Scientist: The target is a putative hydrolase of the HAD superfamily, from Alphaproteobacteria.

Target sequence: MVAQHFEHIDTWVFDLDNTLYHPSADLFGLMDPKFAAYVMRVTGFDAARAAQLAIDYWHSHGSTMAGLMEEHNVDPHHFLAEVHDIDISHLTTDPALAEAIGTLPGRKIVYTNGSNHHAARVLNARGLTHAFDAVFGIEEAALTPKPHAQSFATVFGRAGVTPTTAAMFEDEARNLVVPHDLGMRTVHVHETPLDAAHVHHGTDNLTAFLSQVLR

Starting minibinder: MDREELREFFEEARETFERGMEAAGADDPAAFEEWLVDKVDALEDPEERNGYRGGVYMEFIRGRPERLLEEAR

Predicted structure:
């Protein structure tokens, strides 16, 4: 049943954070303190105001970094190096997920608002590095984050992705709007998948979903 | 940073914490406040103290308070 919707797919695009590892791994619980501390340092705001600003930029500019760059002239490489400097030793390999992704026909790519370095670390810890043909971090998006249409245009142009034969896997439903408008098959990977026109499929178990696709 | 500053932070964030606690079925904001103050007070580095309490506030704004509420028990 599910498999028929993916018969035309030759390119599989995966978000990284909270998609290629389960949110219970809680990497944002480790990164959010660094986001907040960075914003406090740059703005002089107290912790509550800085935290709110970080979240407001995530909504208004697509990411905390994008807002800091535009409104405070922050060096994005310094920001990324600091906020991604977290202990991920609790992540474990996922051979079943690696096999499922590796078996998908065509190209498999990672597309993340995180840095290339962060993506490489997470993929290595998860044992997923060899399942993917390429990784497109925020550097490859010319520092323009999802959900901006320009981010997708830049990454898909560089990667040679034809959206009408591609699928997008994301934990953030807002990041599926542009893919849907471009003609991609869209999958919301989430404990409570969104019921919306721009979400074709939802799953709380990526490996199980990919097994269904492969049948 | 002193404990009065931590109490002021909690007052500024009170509505967000209470909303997230209510949504998660938790009902003891005073106990959570005490836990948070103690947790932050145990950190020596001022930047770590600032980051931690800001990060907790961000998690509540994101609607992800459950891990923190469970840890506070």
């Amino acid at each position: 049943m599910v498999a028929q919707h993916f018969e035309h797919i030759d390119t599989w695009v995966f978000d990284l954070d909270n998609t290629l590892y389960h949110p219970s791994a809680d990497l944002f619980g480790l990164m959010d303190p660094k986001f907040a501390a960075y914003v406090m340092r740059v703005t002089g705001f107290d912790a509550a105001r800085a935290a709110q600003l970080a979240i407001d930029y995530w909504h208004s500019h697509g990411s905390t970094m994008a807002g800091l760059m535009e409104e405070h002239n922050v060096d994005p490489h310094h920001f990324l190096a600091e906020v991604h400097d977290i202990d991920i030793s609790h992540l474990t390999t996922d051979p079943a997920l690696a096999e499922a992704i590796g078996t998908l026909p065509g190209r498999k790519i990672v597309y993340t608002n995180g840095s290339n370095h962060h993506a490489a670390r997470v993929l290595n810890a998860r044992g997923l590095t060899h399942a993917f043909d390429a990784v497109f971090g925020i550097e490859e998006a010319a520092l323009t984050p999802k959900p901006h249409a320009q981010s997708f245009a830049t990454v898909f142009g560089r990667a040679g992705v034809t959206p009408t034969t591609a699928a997008m896997f994301e934990d953030e439903a807002r990041n599926l709007v542009v893919p849907h408008d471009l003609g991609m098959r869209t999958v919301h990977v989430h404990e409570t998948p969104l019921d919306a026109a721009h979400v074709h499929h939802g799953t709380d178990n990526l490996t199980a979903f990919l097994s269904q696709v492969l049948r | 940073m002193d404990r009065e500053e931590l109490r002021e932070f909690f007052e500024e964030a009170r509505e967000t914490f209470e909303r997230g606690m209510e949504a998660a079925g938790a009902d003891d904001p005073a106990a959570f406040e005490e836990w948070l103050v103690d947790k932050v007070d145990a950190l020596e580095d001022p930047e770590e103290r600032n980051g931690y309490r800001g990060g907790v506030y961000m998690e509540f704004i994101r609607g992800r308070p459950e891990r923190l509420l469970e840890e506070a028990r």

Every structure and binding outcome here comes from computation rather than experiment.

What does Ala13Arg, in the binder's first helix, do in the first trial?

Colleague: Computed binding goes down sharply. Ala13 has no consistent contact with the target, and with arginine there the binder cannot be placed reliably. A long, charged side chain may be hard to accommodate, but the contacts don't show why. The starting design remains the baseline.

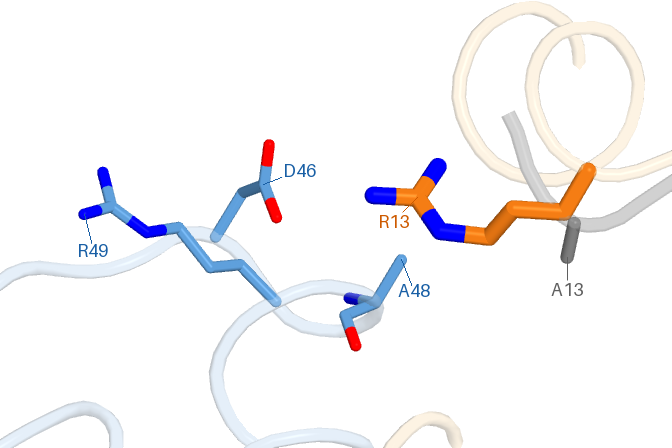
Ala13Arg overlaid on the baseline pose, with the old side chain gray, the new one orange, and target Asp46, Ala48 and Arg49 blue. Here and below, any dashes link polar atoms that lie close in one sampled model; the discussion ignores those that don't recur across predictions.

Scientist: And next door, Glu12Val?

Colleague: It ranks far worse. Glu12 lies near the target's Asp46, so removing its negative charge might seem helpful, yet the valine variant has no dependable binding arrangement. Valine's low preference for helices could contribute.

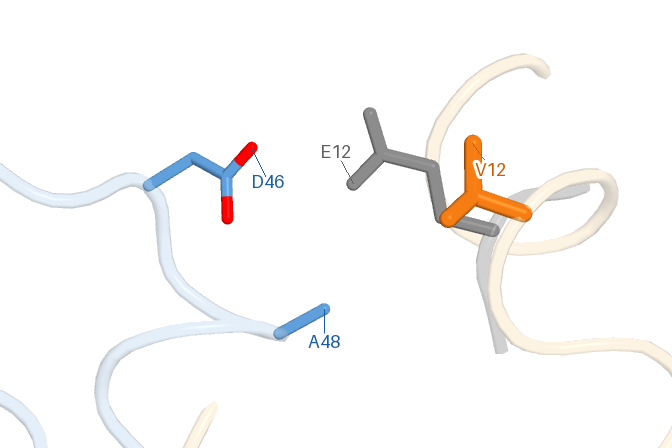
Glu12Val on the baseline pose, with target Asp46 and Ala48.

Scientist: What about Gly55Tyr with Ile61His, in the third helix?

Colleague: The modelled interface deteriorates greatly. In the baseline, Gly55 grazes target Asp32, Pro33 and Ala36, while Ile61 rests against target Gln52 and Ile55. The variant's placement is uncertain. Tyrosine may crowd a tight space, or histidine may be too polar, but this trial cannot separate them.

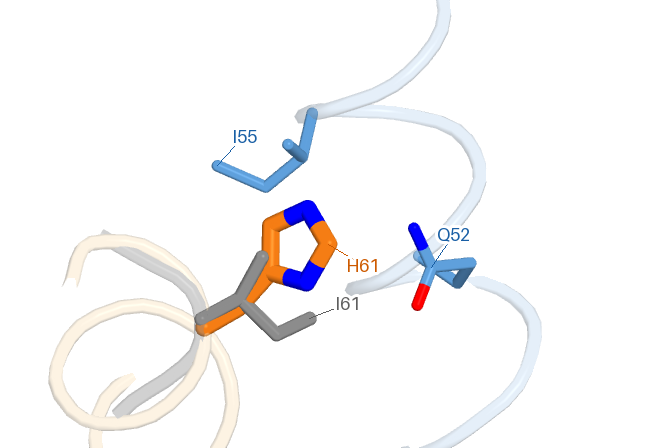
Ile61His on the baseline pose, with target Gln52 and Ile55.

Scientist: Suppose the pair is Gly55Glu and Ile61Ala.

Colleague: That also ranks far worse, with no convincing complex. Glutamate could repel target Asp32, and alanine offers less nonpolar surface to target Ile55. Both pairs replace the binder's glycine, so lack of room there is a possible shared cause.

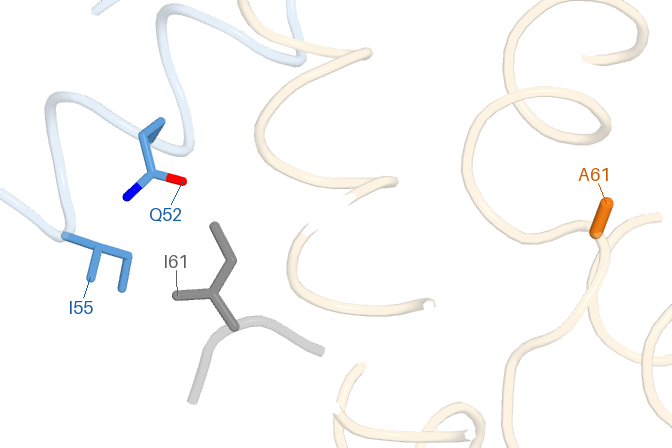
Ile61Ala on the baseline pose, beside target Gln52 and Ile55.

Scientist: How does Arg53Val fare, earlier in that helix?

Colleague: Computed binding goes down. Arg53 leans on target Ala47, and the shorter valine keeps no regular contact, which may explain the drop. Binder Glu47 also ceases to sit near the like-charged target Glu82, evidently without making up the difference.

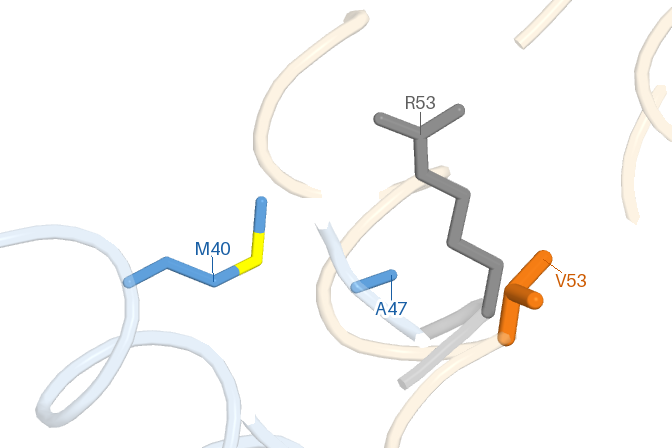
Arg53Val with target Met40 and Ala47.

Scientist: What happens with Tyr57Phe and Met58Ala together?

Colleague: The design ranks far worse. These third-helix residues cover a largely nonpolar patch: Tyr57 meets target Ala48 and Ala51, and Met58 nestles among target Asp32, Phe35, Ala36, Ala51, Ala54 and Ile55. After mutation, the binder's position is unresolved. Shortening methionine plausibly leaves a cavity, though losing the tyrosine hydroxyl may also matter.

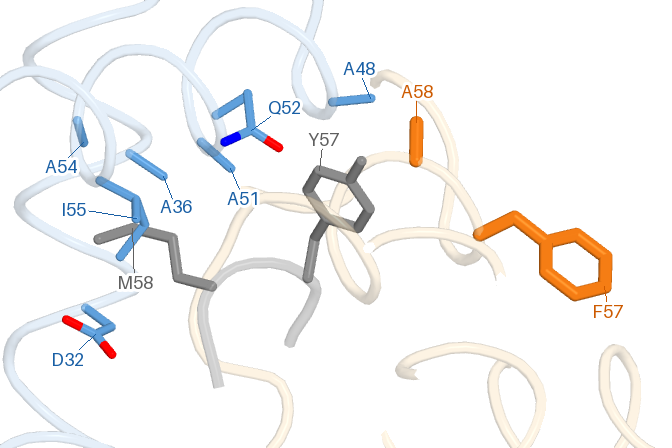
Tyr57Phe and Met58Ala on the baseline pose, with target residues including Ala36, Ala48, Ala51 and Ile55.

Scientist: And Ile61Leu on its own?

Colleague: The modelled interface improves, and this becomes the baseline. Leucine touches target Gln52 and Ile55 just as isoleucine does, while binder Arg62 gains contact with target Phe28. Leucine stays hydrophobic but branches farther from the backbone, which may suit both the helix and the opposing surface.

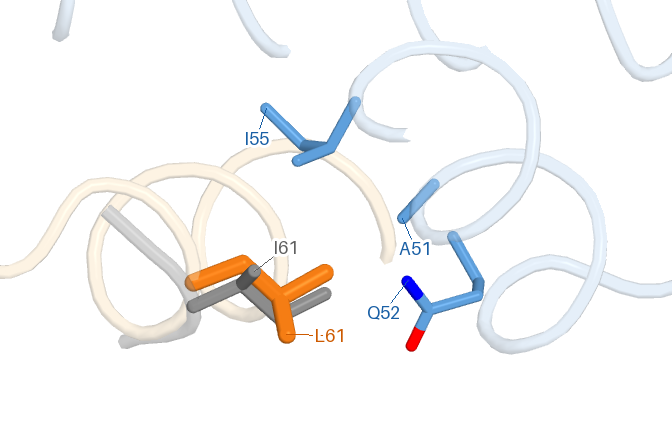
Ile61Leu with target Ala51, Gln52 and Ile55.

Scientist: What does the charge reversal Glu59Lys do in the same helix?

Colleague: Computed binding goes down steeply. Glu59 sits near target Asp26 and Asp32, so lysine looks complementary on paper, yet no trustworthy complex emerges. The contacts don't explain this result.

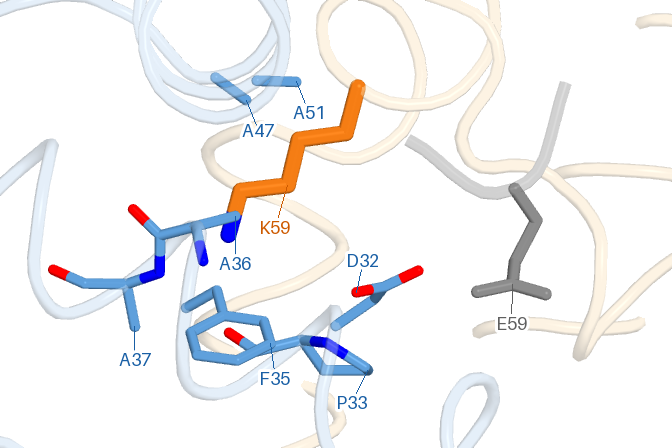
Glu59Lys on the baseline pose, with target residues including Asp32, Pro33 and Ala36.

Scientist: How about Asn50Asp, also in the third helix?

Colleague: It ranks about the same, so the baseline keeps asparagine. Both side chains lie against target Met40, suggesting that their similar shape matters more here than charge.

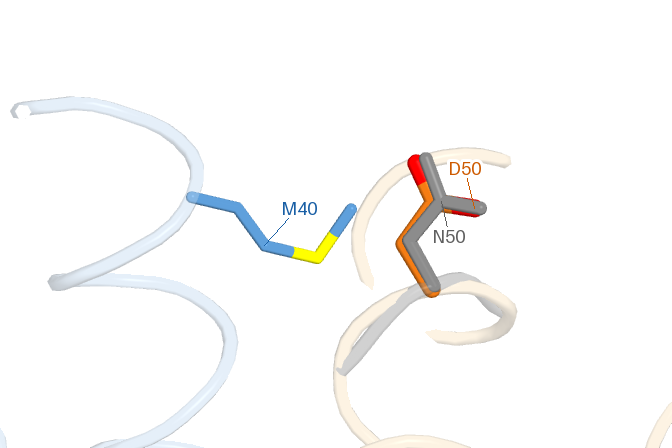
Asn50Asp with target Met40.

Scientist: And if Ala13Arg accompanies Asn50Asp?

Colleague: Then the design ranks far worse. Its placement is too uncertain to tell whether Asp50 still meets target Met40 or Arg13 finds a partner. Since Asn50Asp alone changes little, adding arginine is the likely cause.

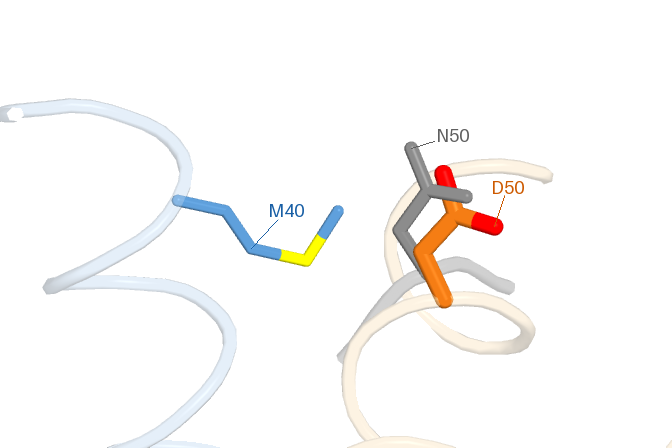
Asn50Asp in the paired variant, with target Met40.

Scientist: What about Arg64Met, in a binder loop, with Arg67Ile in the fourth helix?

Colleague: The modelled interface deteriorates severely. In the baseline, Arg64 forms salt bridges with target Asp171 and Glu172, and Arg67 lies against target Asp26 and pairs with its charge. The variant has no clear docking position. Neutral replacements cannot make those bridges, a plausible cause, though each mutation's share is unknown.

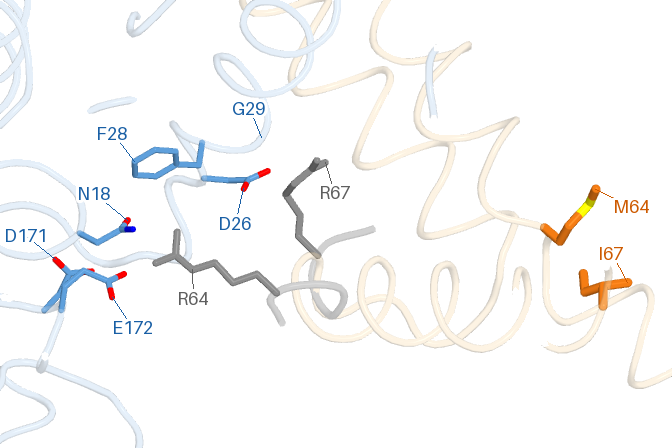
Arg64Met and Arg67Ile on the baseline pose, with target residues including Asp26, Asp171 and Glu172.

Scientist: How does Ala13Arg alone behave on the baseline carrying Leu61?

Colleague: It again ranks far worse. Ala13 has no lasting target contact to lose, yet arginine leaves the binding arrangement in doubt. Leu61 is evidently not enough to accommodate it.

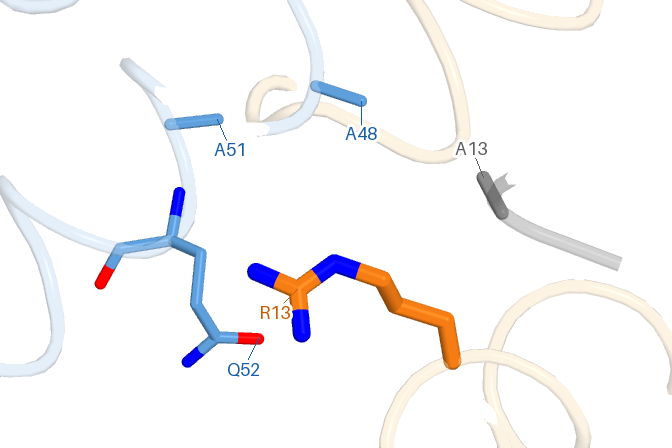
Ala13Arg on the baseline pose, with target Ala48, Ala51 and Gln52.

Scientist: Back in the third helix, what of Tyr52Leu with Met58Gln?

Colleague: Computed binding goes down a long way. Tyr52 only brushes target Pro33, whereas Met58 fills the patch around target Phe35, Ala51 and Ile55. The variant cannot be positioned with confidence. Polar glutamine may suit that patch poorly, but Tyr52Leu could contribute too.

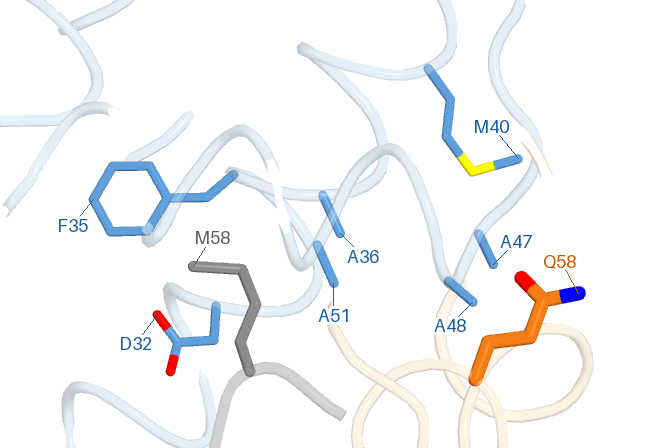
Met58Gln on the baseline pose, with target residues including Phe35, Ala36 and Ala51.

Scientist: And Arg64Tyr by itself?

Colleague: It ranks far worse. The loop's salt bridges to target Asp171 and Glu172 are impossible for neutral tyrosine, and no reliable complex is predicted. Both trials that remove this arginine are consistent with a role for its positive charge.

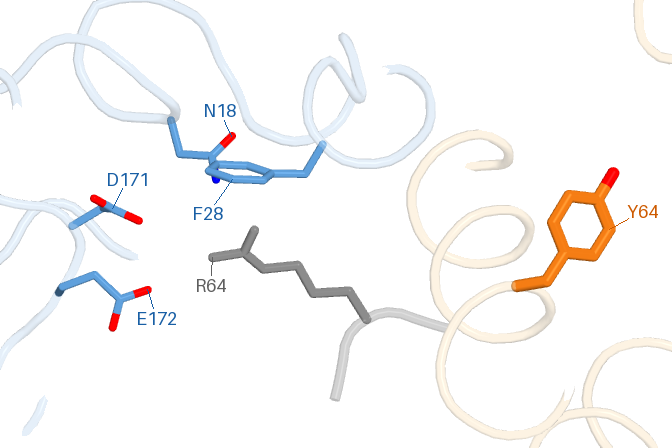
Arg64Tyr on the baseline pose, with target Asn18, Phe28, Asp171 and Glu172.

Scientist: What happens when Ala13Arg and Arg53Val are combined?

Colleague: Computed binding goes up, and both mutations enter the baseline. Unlike alanine, Arg13 reaches target Ala48, while Val53 only skims target Ala47, where Arg53 makes fuller contact. Binder Leu61 gains target Ala51, and binder Arg67 gains target Ser24. Binder Glu12 no longer sits near target Asp46, although binder Phe9 and Arg62 lose target Ala47 and Phe28, respectively.

Each mutation ranks worse alone on the backgrounds tried, so their effects appear interdependent. Perhaps removing Arg53 relieves crowding or repulsion for Arg13.

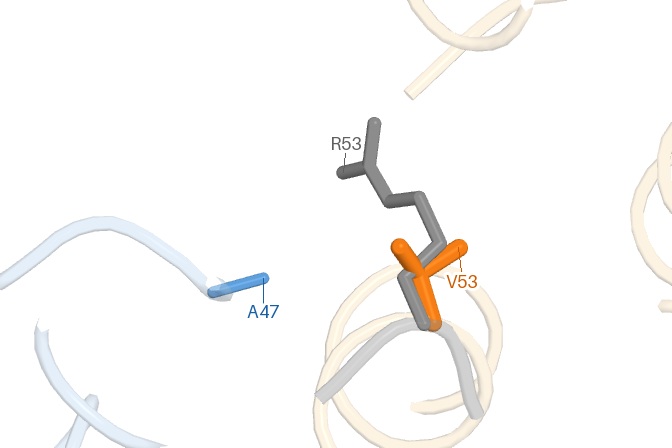
Arg53Val in the paired variant, with target Ala47.

Scientist: What does Leu6Val do in the first helix?

Colleague: The modelled interface improves, making this the baseline. Neither side chain holds a contact with the target, but binder Phe9 regains target Ala47. The effect seems indirect, perhaps through a change in how the first helix settles.

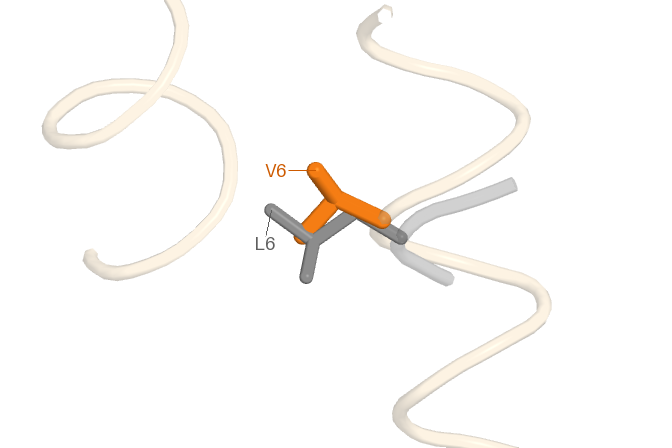
Leu6Val, with no target residue close enough to draw.

Scientist: And Arg13Phe?

Colleague: Computed binding is essentially unchanged, so arginine stays. Both residues touch target Ala48, though binder Phe9 loses target Ala47 in the variant. Positive charge therefore seems dispensable at binder position 13.

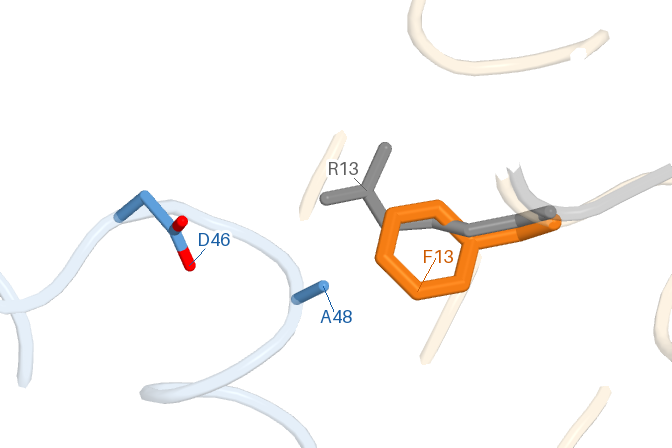
Arg13Phe with target Asp46 and Ala48.

Scientist: Which design ranks best overall?

Colleague: The one carrying Leu6Val, Ala13Arg, Arg53Val and Ile61Leu. It ranks far better than the start, and its interface is predicted with confidence.

Final sequence: MDREEVREFFEERRETFERGMEAAGADDPAAFEEWLVDKVDALEDPEERNGYVGGVYMEFLRGRPERLLEEAR

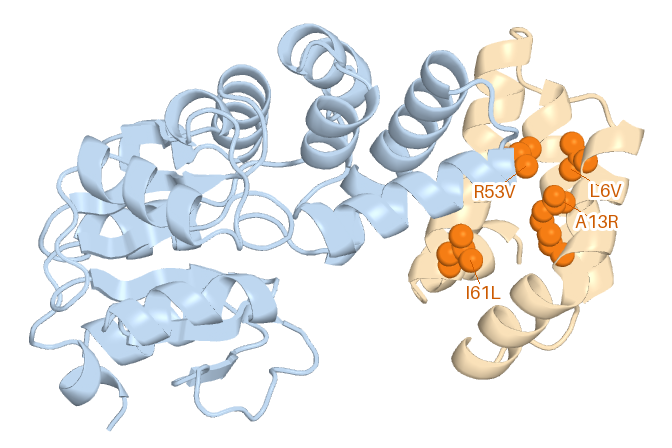
The final complex, with the target pale blue, the binder pale orange, and side chains that differ from the start as orange spheres.

Scientist: So what does this target want from a binder?

Colleague: The predictions favor hydrophobic side chains against its alanine-rich helices. Binder Met58 covers the patch around target Phe35, Ala51 and Ile55, flanked by aromatic Tyr57 and by Leu61, which outranks isoleucine. Binder Phe9 covers target Ala47 and Ala48. At binder position 13, arginine or phenylalanine serves alongside Val53, while position 50 accepts asparagine or aspartate, and position 6 favors valine over leucine.

Around that patch, the final model pairs opposite charges: binder Glu47 with target Arg41, binder Arg62 with target Asp32, and binder Arg67 with target Asp26. Binder Arg64 also looks worth keeping, although its earlier salt bridges are absent from the final interface.

In the binder, the predictions disfavor Arg13 together with Arg53, as well as Glu12Val and Glu59Lys, despite their apparent relief of repulsion. They also argue against enlarging Gly55 or putting small or polar residues at positions 58 and 61, though that evidence comes only from paired mutations.